# Mutating a minibinder against a nucleotidyltransferase domain

The starting design was an 84-residue helical minibinder. Its target was a polymerase beta nucleotidyltransferase domain-containing protein from Gammaproteobacteria, possibly represented here by a single domain. All structures and binding outcomes below were computed, and none was measured in an assay.

Target sequence: MNDPIINGLISLAQKDNDIAALWLYGSRAKGNFSAESDYDLAVLFNNRIADKLDSRLRPELLAIDWRSSFQNRKLELSILDVNQVMIPLAFNAINGKLLYSNDKGLRMCAEAIICSKAELDFKHNNL

Starting binder sequence: SELIAKLMELLMMLIRYAAKTDDPAMRAFVILISDIVERKMRRGNDAELMNAIDFLLEILDDPDGWADKFRKKMEKRKEKKESS

Modelled complex:
């Protein structure tokens, strides 16, 4: 990938011991984007945080930190936690582009659970 | 959109609550939450909007508790950054 923002995101994920995987989804992953399009990111954390505040803010604070790393006031990015969002969104995210993975077993397990729950969710919505 | 209207309603309730309390931690927390919610509204994704509504409802159930936990978290984040 020749996108310096994507390369920077991969570097940031590599430096964060809590991140097991990073995906790009949305318009940039589909190739339908402009220079001003958002970076829609999804992360898999390698540990679960029990405190509800910490868990809910974790991806949002990460997004704030990552935006500031690029010194680009026009950079729009978002980060979701695949284990905290509604299944249709998590399913869409993991079917994007995998940018980084340092724990294949954990990632494949998380993906399998999301895909399984998505199948059940689609079945209920179609009844 | 109905989801955006609901989200704005809940955010305004939180802002009004913060305006009645003279608490710097509450103000800082509400500023952060407002920024998060505004970004989600710009994106228009229904699933993200529904998740934000759930989050705001949870906060509105105990806003002082959430603000206090946020203050403690930000103090720990400052200490971690200074030590690294």
């Amino acid at each position: 990938m020749n996108d310096p923002i994507i390369n920077g995101l991969i570097s940031l994920a590599q430096k964060d011991n809590d991140i097991a995987a990073l995906w790009l989804y949305g318009s940039r992953a589909k190739g339908n984007f402009s220079a001003e399009s958002d970076y829609d990111l999804a992360v898999l954390f390698n540990n679960r945080i029990a405190d509800k505040l910490d868990s809910r803010l974790r991806p949002e604070l990460l997004a704030i930190d990552w935006r500031s790393s690029f010194q680009n006031r026009k950079l729009e990015l978002s980060i979701l936690d695949v284990n905290q969002v509604m299944i249709p969104l998590a399913f869409n995210a993991i079917n994007g582009k995998l940018l980084y993975s340092n724990d294949k077993g954990l990632r494949m397990c998380a993906e399998a659970i999301i895909c399984s729950k998505a199948e059940l969710d689609f079945k209920h919505n179609n009844l | 959109s109905e989801l955006i209207a609901k989200l704005m309603e809940l955010l305004m309730m939180l802002i009004r609550y913060a305006a009645k309390t003279d608490d710097p931690a509450m103000r800082a927390f509400v500023i952060l939450i407002s920024d998060i919610v505004e970004r989600k509204m710009r994106r228009g994704n229904d699933a993200e909007l529904m998740n934000a509504i759930d989050f705001l409802l949870e906060i509105l159930d105990d806003p002082d508790g959430w603000a206090d936990k946020f203050r403690k978290k930000m103090e720990k984040r400052k200490e971690k950054k200074e030590s690294s």

The model could not place this binder on the target with confidence, so there was no dependable interface to inspect. Each mutant was made from the best design so far, called the template, and compared with it. All mutations were in the binder.

## I36T

The I36T mutant scored below the template. In helix 2, a hydrophobic side chain had given way to a smaller, polar one that is also less favorable in helices. Neither design had a reliable pose, so the decline could not be traced to a contact.

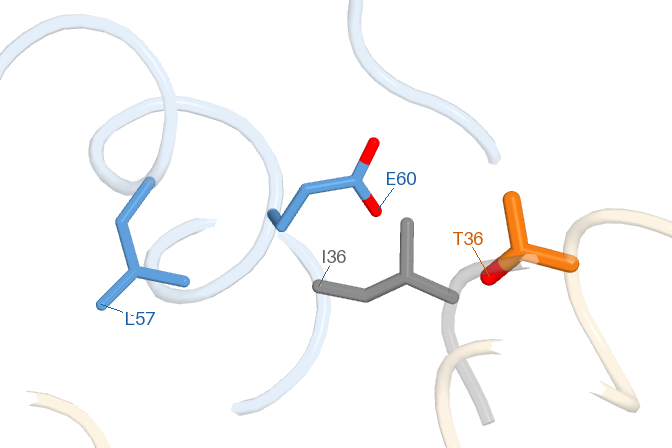
I36T is shown near target L57 and E60, with the old side chain gray, the new one orange and target residues blue. Throughout, dashed lines are the polar contacts of just the one model drawn; some don't hold up in repeat predictions, and the text doesn't count them.

## R39Q

With R39Q, also in helix 2, predicted affinity was lower. Glutamine can still form hydrogen bonds, but it lacks arginine's reach and positive charge. The binder's placement remained uncertain, leaving any partner for that charge unidentified.

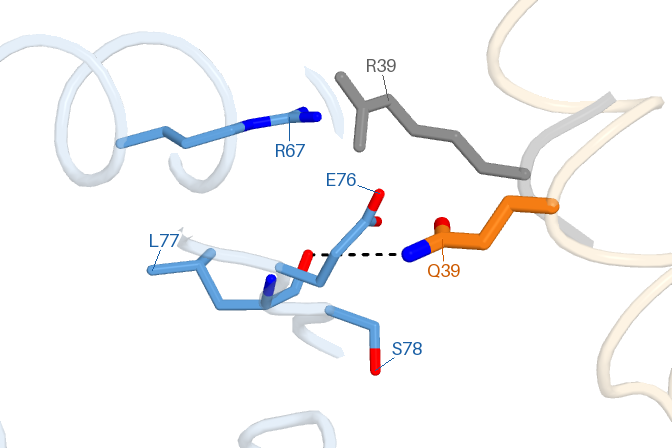
R39Q is shown with target R67, E76, L77 and S78.

## E58G

The E58G mutant was expected to be a weaker binder. Glycine removed an acidic side chain from helix 3 and allowed the backbone more freedom, which tends to destabilize a helix. Without a trustworthy pose, these effects could not be separated.

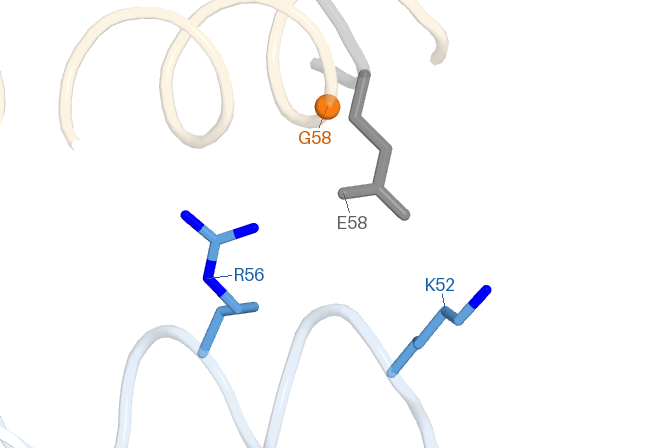
E58G is shown with target K52 and R56.

## F29Y and F70Y

Together, F29Y in helix 2 and F70Y in helix 4 made the design less likely to bind, by the model. Each added a hydroxyl to an aromatic ring, which can be costly if the group is buried without a hydrogen-bond partner. The pose stayed unresolved, and neither mutation could be singled out.

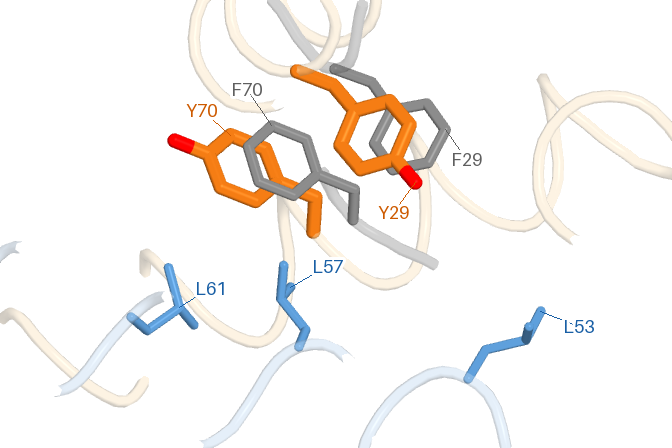
F29Y and F70Y are shown with target L53, L57 and L61.

## N51R

N51R lowered the predicted affinity. A short, neutral amide in helix 3 became a long, positively charged side chain. Either size or charge might have mattered, but there were no dependable contacts to consult.

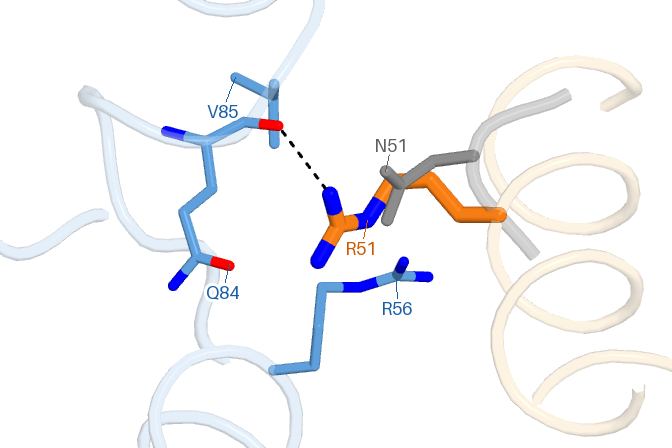
N51R is shown with target R56, Q84 and V85.

## F55E and E58D

The mutant carrying F55E and E58D scored below the template. Both lay in helix 3, where the first replaced an aromatic ring with an acid and the second shortened an existing acid. F55E was the more drastic chemical change, though this mutant, with its uncertain placement, could not establish which was responsible.

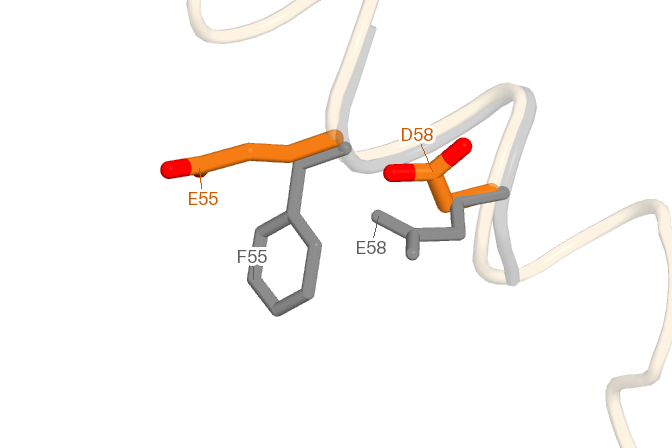
F55E and E58D are shown with the old binder laid onto the new pose and no target residue close enough to draw.

## K40E and R43L

Combining K40E with R43L gave a design expected to bind more weakly. Helix 2 lost two positive side chains, one becoming negative and the other hydrophobic. The model again settled on no pose, so the cost could not be tied to either position.

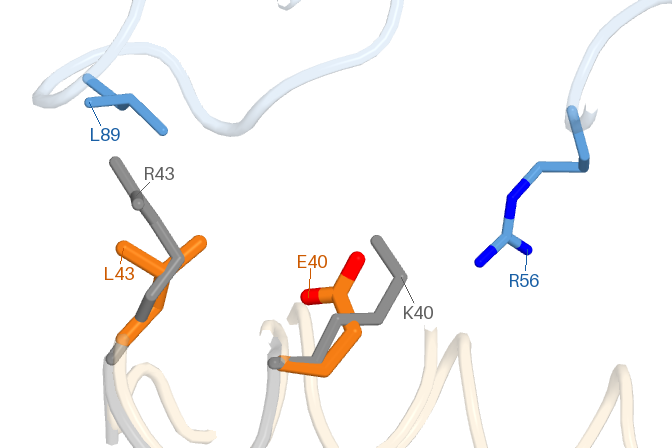
K40E and R43L are shown near target R56 and L89, with the old binder laid onto the new pose.

## R39G

The R39G mutant was less likely to bind, by the model. Its placement was also unreliable. Glycine and glutamine had now both fared worse than arginine at this helix 2 position, suggesting that arginine's length or charge was useful.

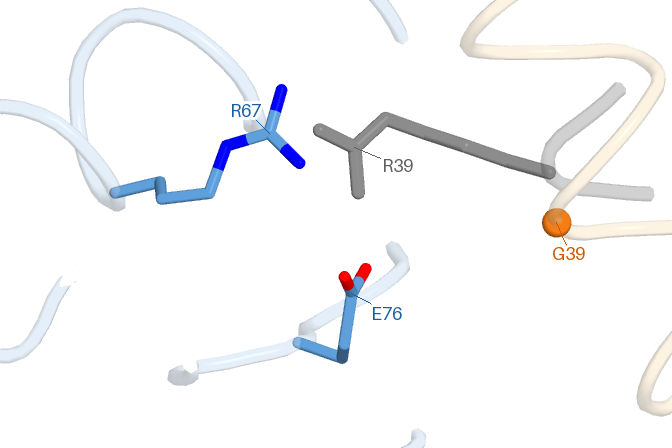
R39G is shown with target R67 and E76.

## K69E

Predicted affinity fell with K69E. This mutation reversed a charge in helix 4 and shortened the hydrocarbon stretch that lysine can lay against a neighbor. No reliable interface was available to explain the result.

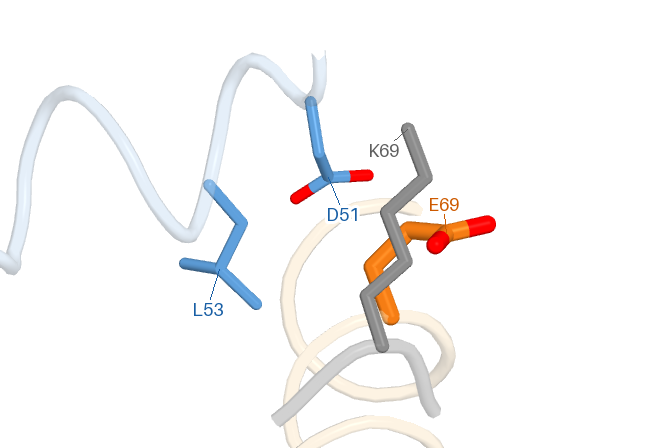
K69E is shown with target D51 and L53.

## E58D

On its own, E58D scored about level with the template. The pose was still uncertain, but a shorter acid was evidently tolerated in helix 3 where glycine had not been. This also pointed to F55E as the likelier cause of the decline when the two were combined.

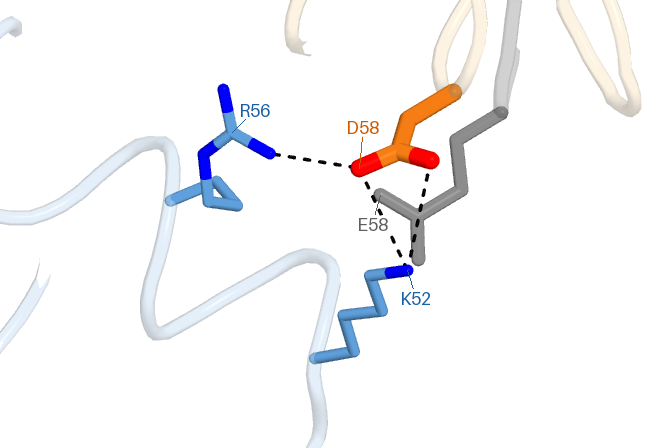
E58D is shown with target K52 and R56.

## N51D and K73L

The mutant with N51D and K73L scored above the template. For the first time, the model placed the binder confidently. Binder D51, in helix 3, formed a salt bridge with target R56, while binder L73, in helix 4, rested against target D54, L57 and L61.

Both contacts made chemical sense: an acid faced an arginine, and a leucine met a largely hydrophobic patch on a target helix. Since the mutations arrived together, neither could take the credit alone. Both were carried forward in the new template.

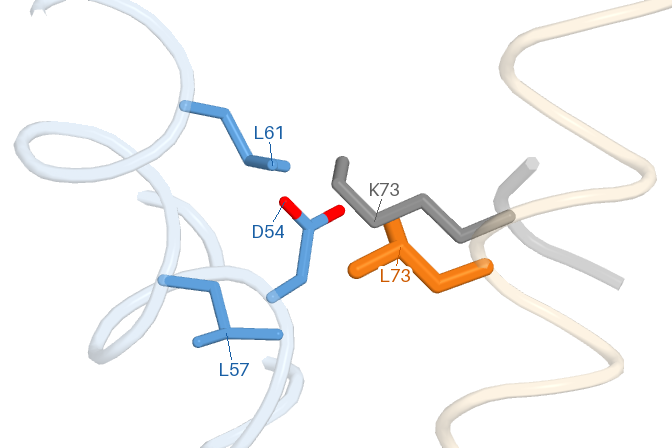
K73L is shown with target D54, L57 and L61.

## F70L

F70L, in helix 4, was expected to weaken binding. The leucine lay against target L57 just as the phenylalanine had, and binder W66 gained a contact with L57 as well. The contacts therefore did not explain the loss, although the broader aromatic ring may have filled the space better.

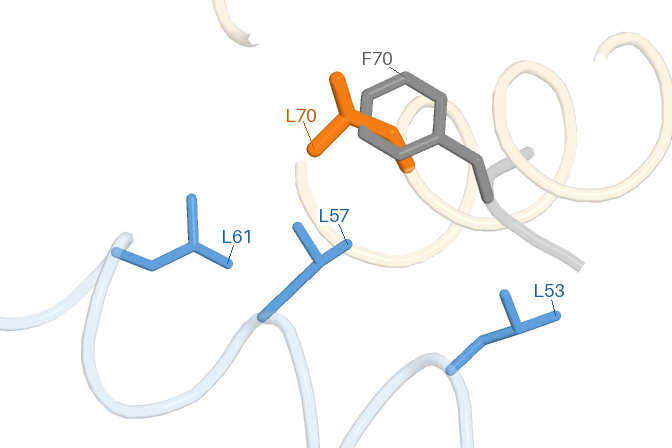
F70L is shown with target L53, L57 and L61.

## R42K

Predicted affinity was higher with R42K. In helix 2, binder R42 had formed a salt bridge with E76 on a target strand, whereas the lysine only grazed that residue. Losing a salt bridge does not account for a gain, so the cause remained unclear, but this particular pairing appeared dispensable. K42 became part of the template.

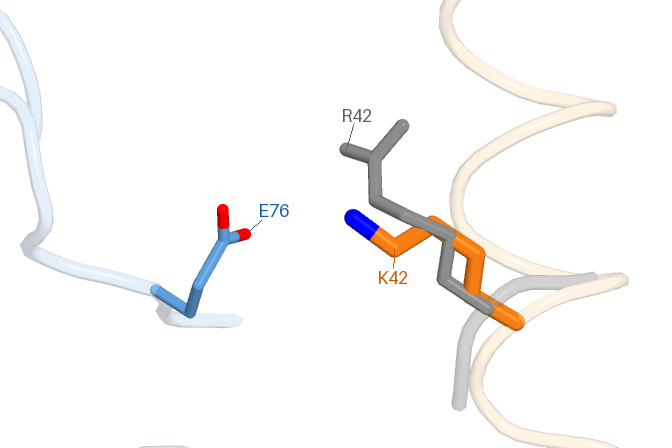
R42K is shown with target E76.

## D51R and F70Y

With D51R and F70Y, the design was less likely to bind, by the model. Binder D51 had made both a salt bridge and a backbone hydrogen bond with target R56. Arginine kept the hydrogen bond, lay against target R56 and V85, and hydrogen-bonded to target Q84, but it put a positive charge beside R56. Binder Y70 met target L57, as F70 had.

Repulsion in place of attraction was a plausible cause, consistent with the earlier N51R result. However, F70Y had also appeared in a lower-scoring mutant and might have contributed.

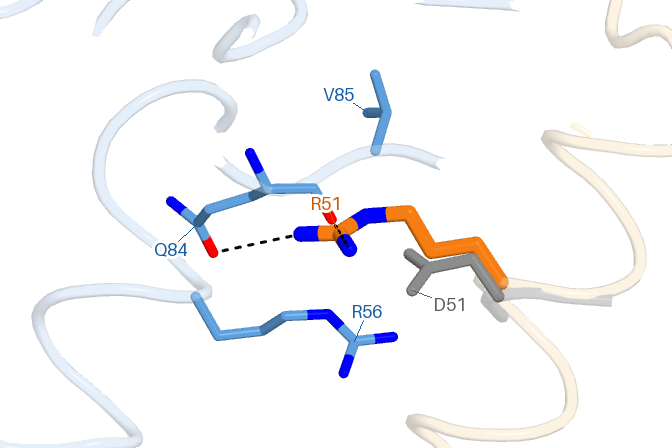
D51R is shown with target R56, Q84 and V85.

## R43K

The R43K mutant scored below the template. From helix 2, binder R43 had formed salt bridges with target D38 and D40 and a hydrogen bond with target S78. Lysine retained D40 and S78 but lost D38. Farther away, binder F29 lost contact with target L53, and binder F55 with target L57.

Arginine's broad guanidinium group can span neighboring acids more readily than lysine's single amine. Positive charge alone was apparently insufficient here, although the same substitution had been favorable one position earlier.

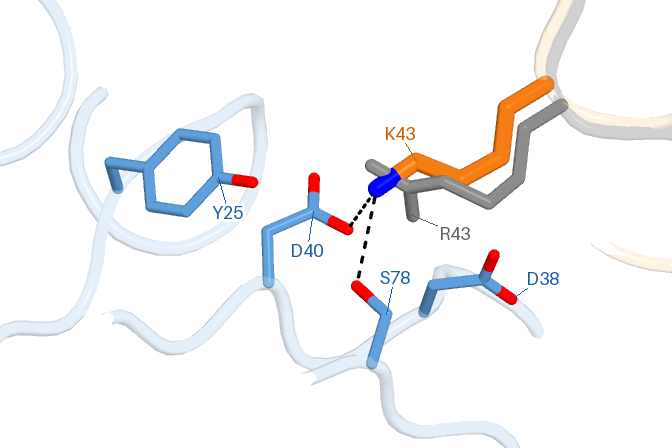
R43K is shown with target Y25, D38, D40 and S78.

## A47Y

A47Y made predicted affinity far higher. The alanine in helix 3 had touched target M86 and L89, and the tyrosine kept those contacts while also reaching target P88. Aromatic rings pack well against proline and methionine, so the gain probably came from covering a hydrophobic surface that a methyl group had left largely open. This mutant became the template.

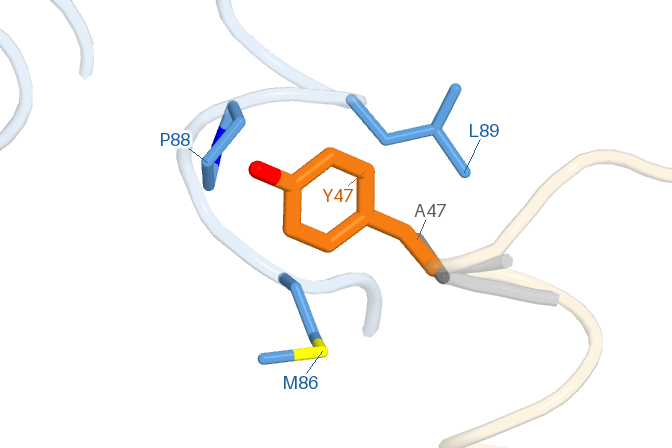
A47Y is shown with target M86, P88 and L89.

## F55E

The F55E mutant was expected to be a far weaker binder. In helix 3, binder F55 had nestled against target L53, R56 and L57. Glutamate stayed against R56 and formed a salt bridge with it, but lost both leucines. Binder D51 also lost its salt bridge and backbone hydrogen bond to R56.

The new charge pair thus seemed to replace an existing one while sacrificing hydrophobic packing. This agreed with the earlier decline when F55E accompanied E58D.

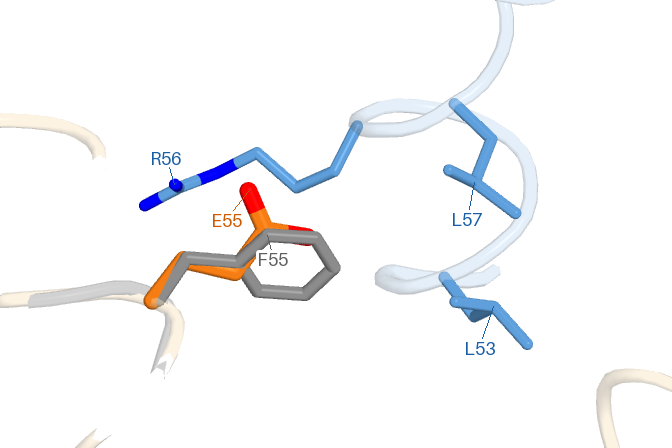
F55E is shown with target L53, R56 and L57.

## N45D and E58D

N45D and E58D together left predicted affinity essentially unchanged. Binder position 45, in a loop, only brushed target L89 as either asparagine or aspartate. At binder position 58, aspartate preserved glutamate's salt bridge with target K52. Little had changed at the interface, and the template was retained.

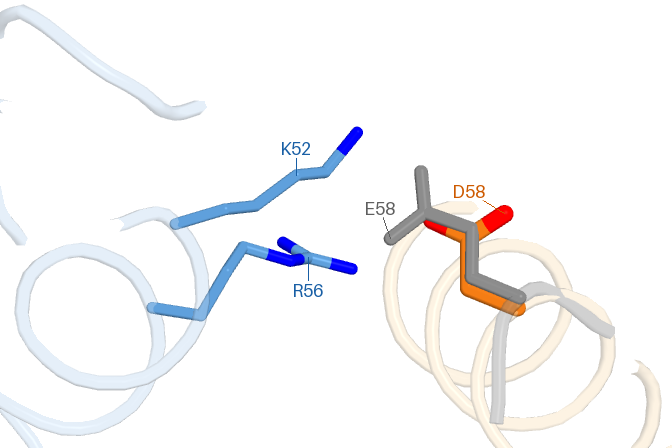
E58D is shown with target K52 and R56.

## The resulting design

The best design carried R42K, A47Y, N51D and K73L. It scored far above the starting design and had a confidently predicted interface formed by helices 2, 3 and 4.

Final binder sequence: SELIAKLMELLMMLIRYAAKTDDPAMRAFVILISDIVERKMKRGNDYELMDAIDFLLEILDDPDGWADKFRKLMEKRKEKKESS

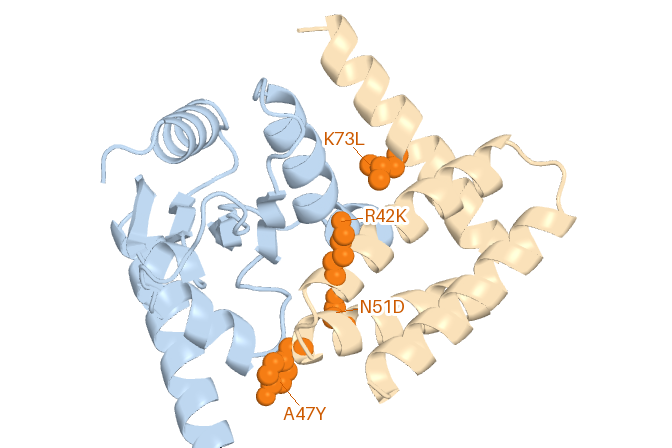
The final complex is shown with the target pale blue, the binder pale orange and the side chains that differ from the start as orange spheres.

## What the predictions favor against this target

The predictions favored hydrophobic cover for two target surfaces. The helical face bearing L53, L57 and L61 was met by binder F29, L32, F55, W66, F70, L73 and M74, with phenylalanine preferred over glutamate at 55 and over leucine at 70. The patch of target M86, P88 and L89 favored a large ring at binder position 47, where tyrosine gave the largest predicted gain.

Around these surfaces, the model favored complementary charges. Binder position 43 called for arginine, able to span target D38 and D40. Acids suited binder position 51, facing target R56, and position 58, where either glutamate or aspartate reached target K52. Binder R39, K40, K76 and R77 paired with target E76, E60, D54 and D65, respectively, although only R39 was tested alone. Binder I36 and K69, which lay against target E60 and L53, also fared better than their replacements.

By these predictions, a designer should avoid placing a positive charge at position 51, introducing glycine at 39 or 58, shortening R43 to lysine, and above all trading the ring of F55 for a salt bridge.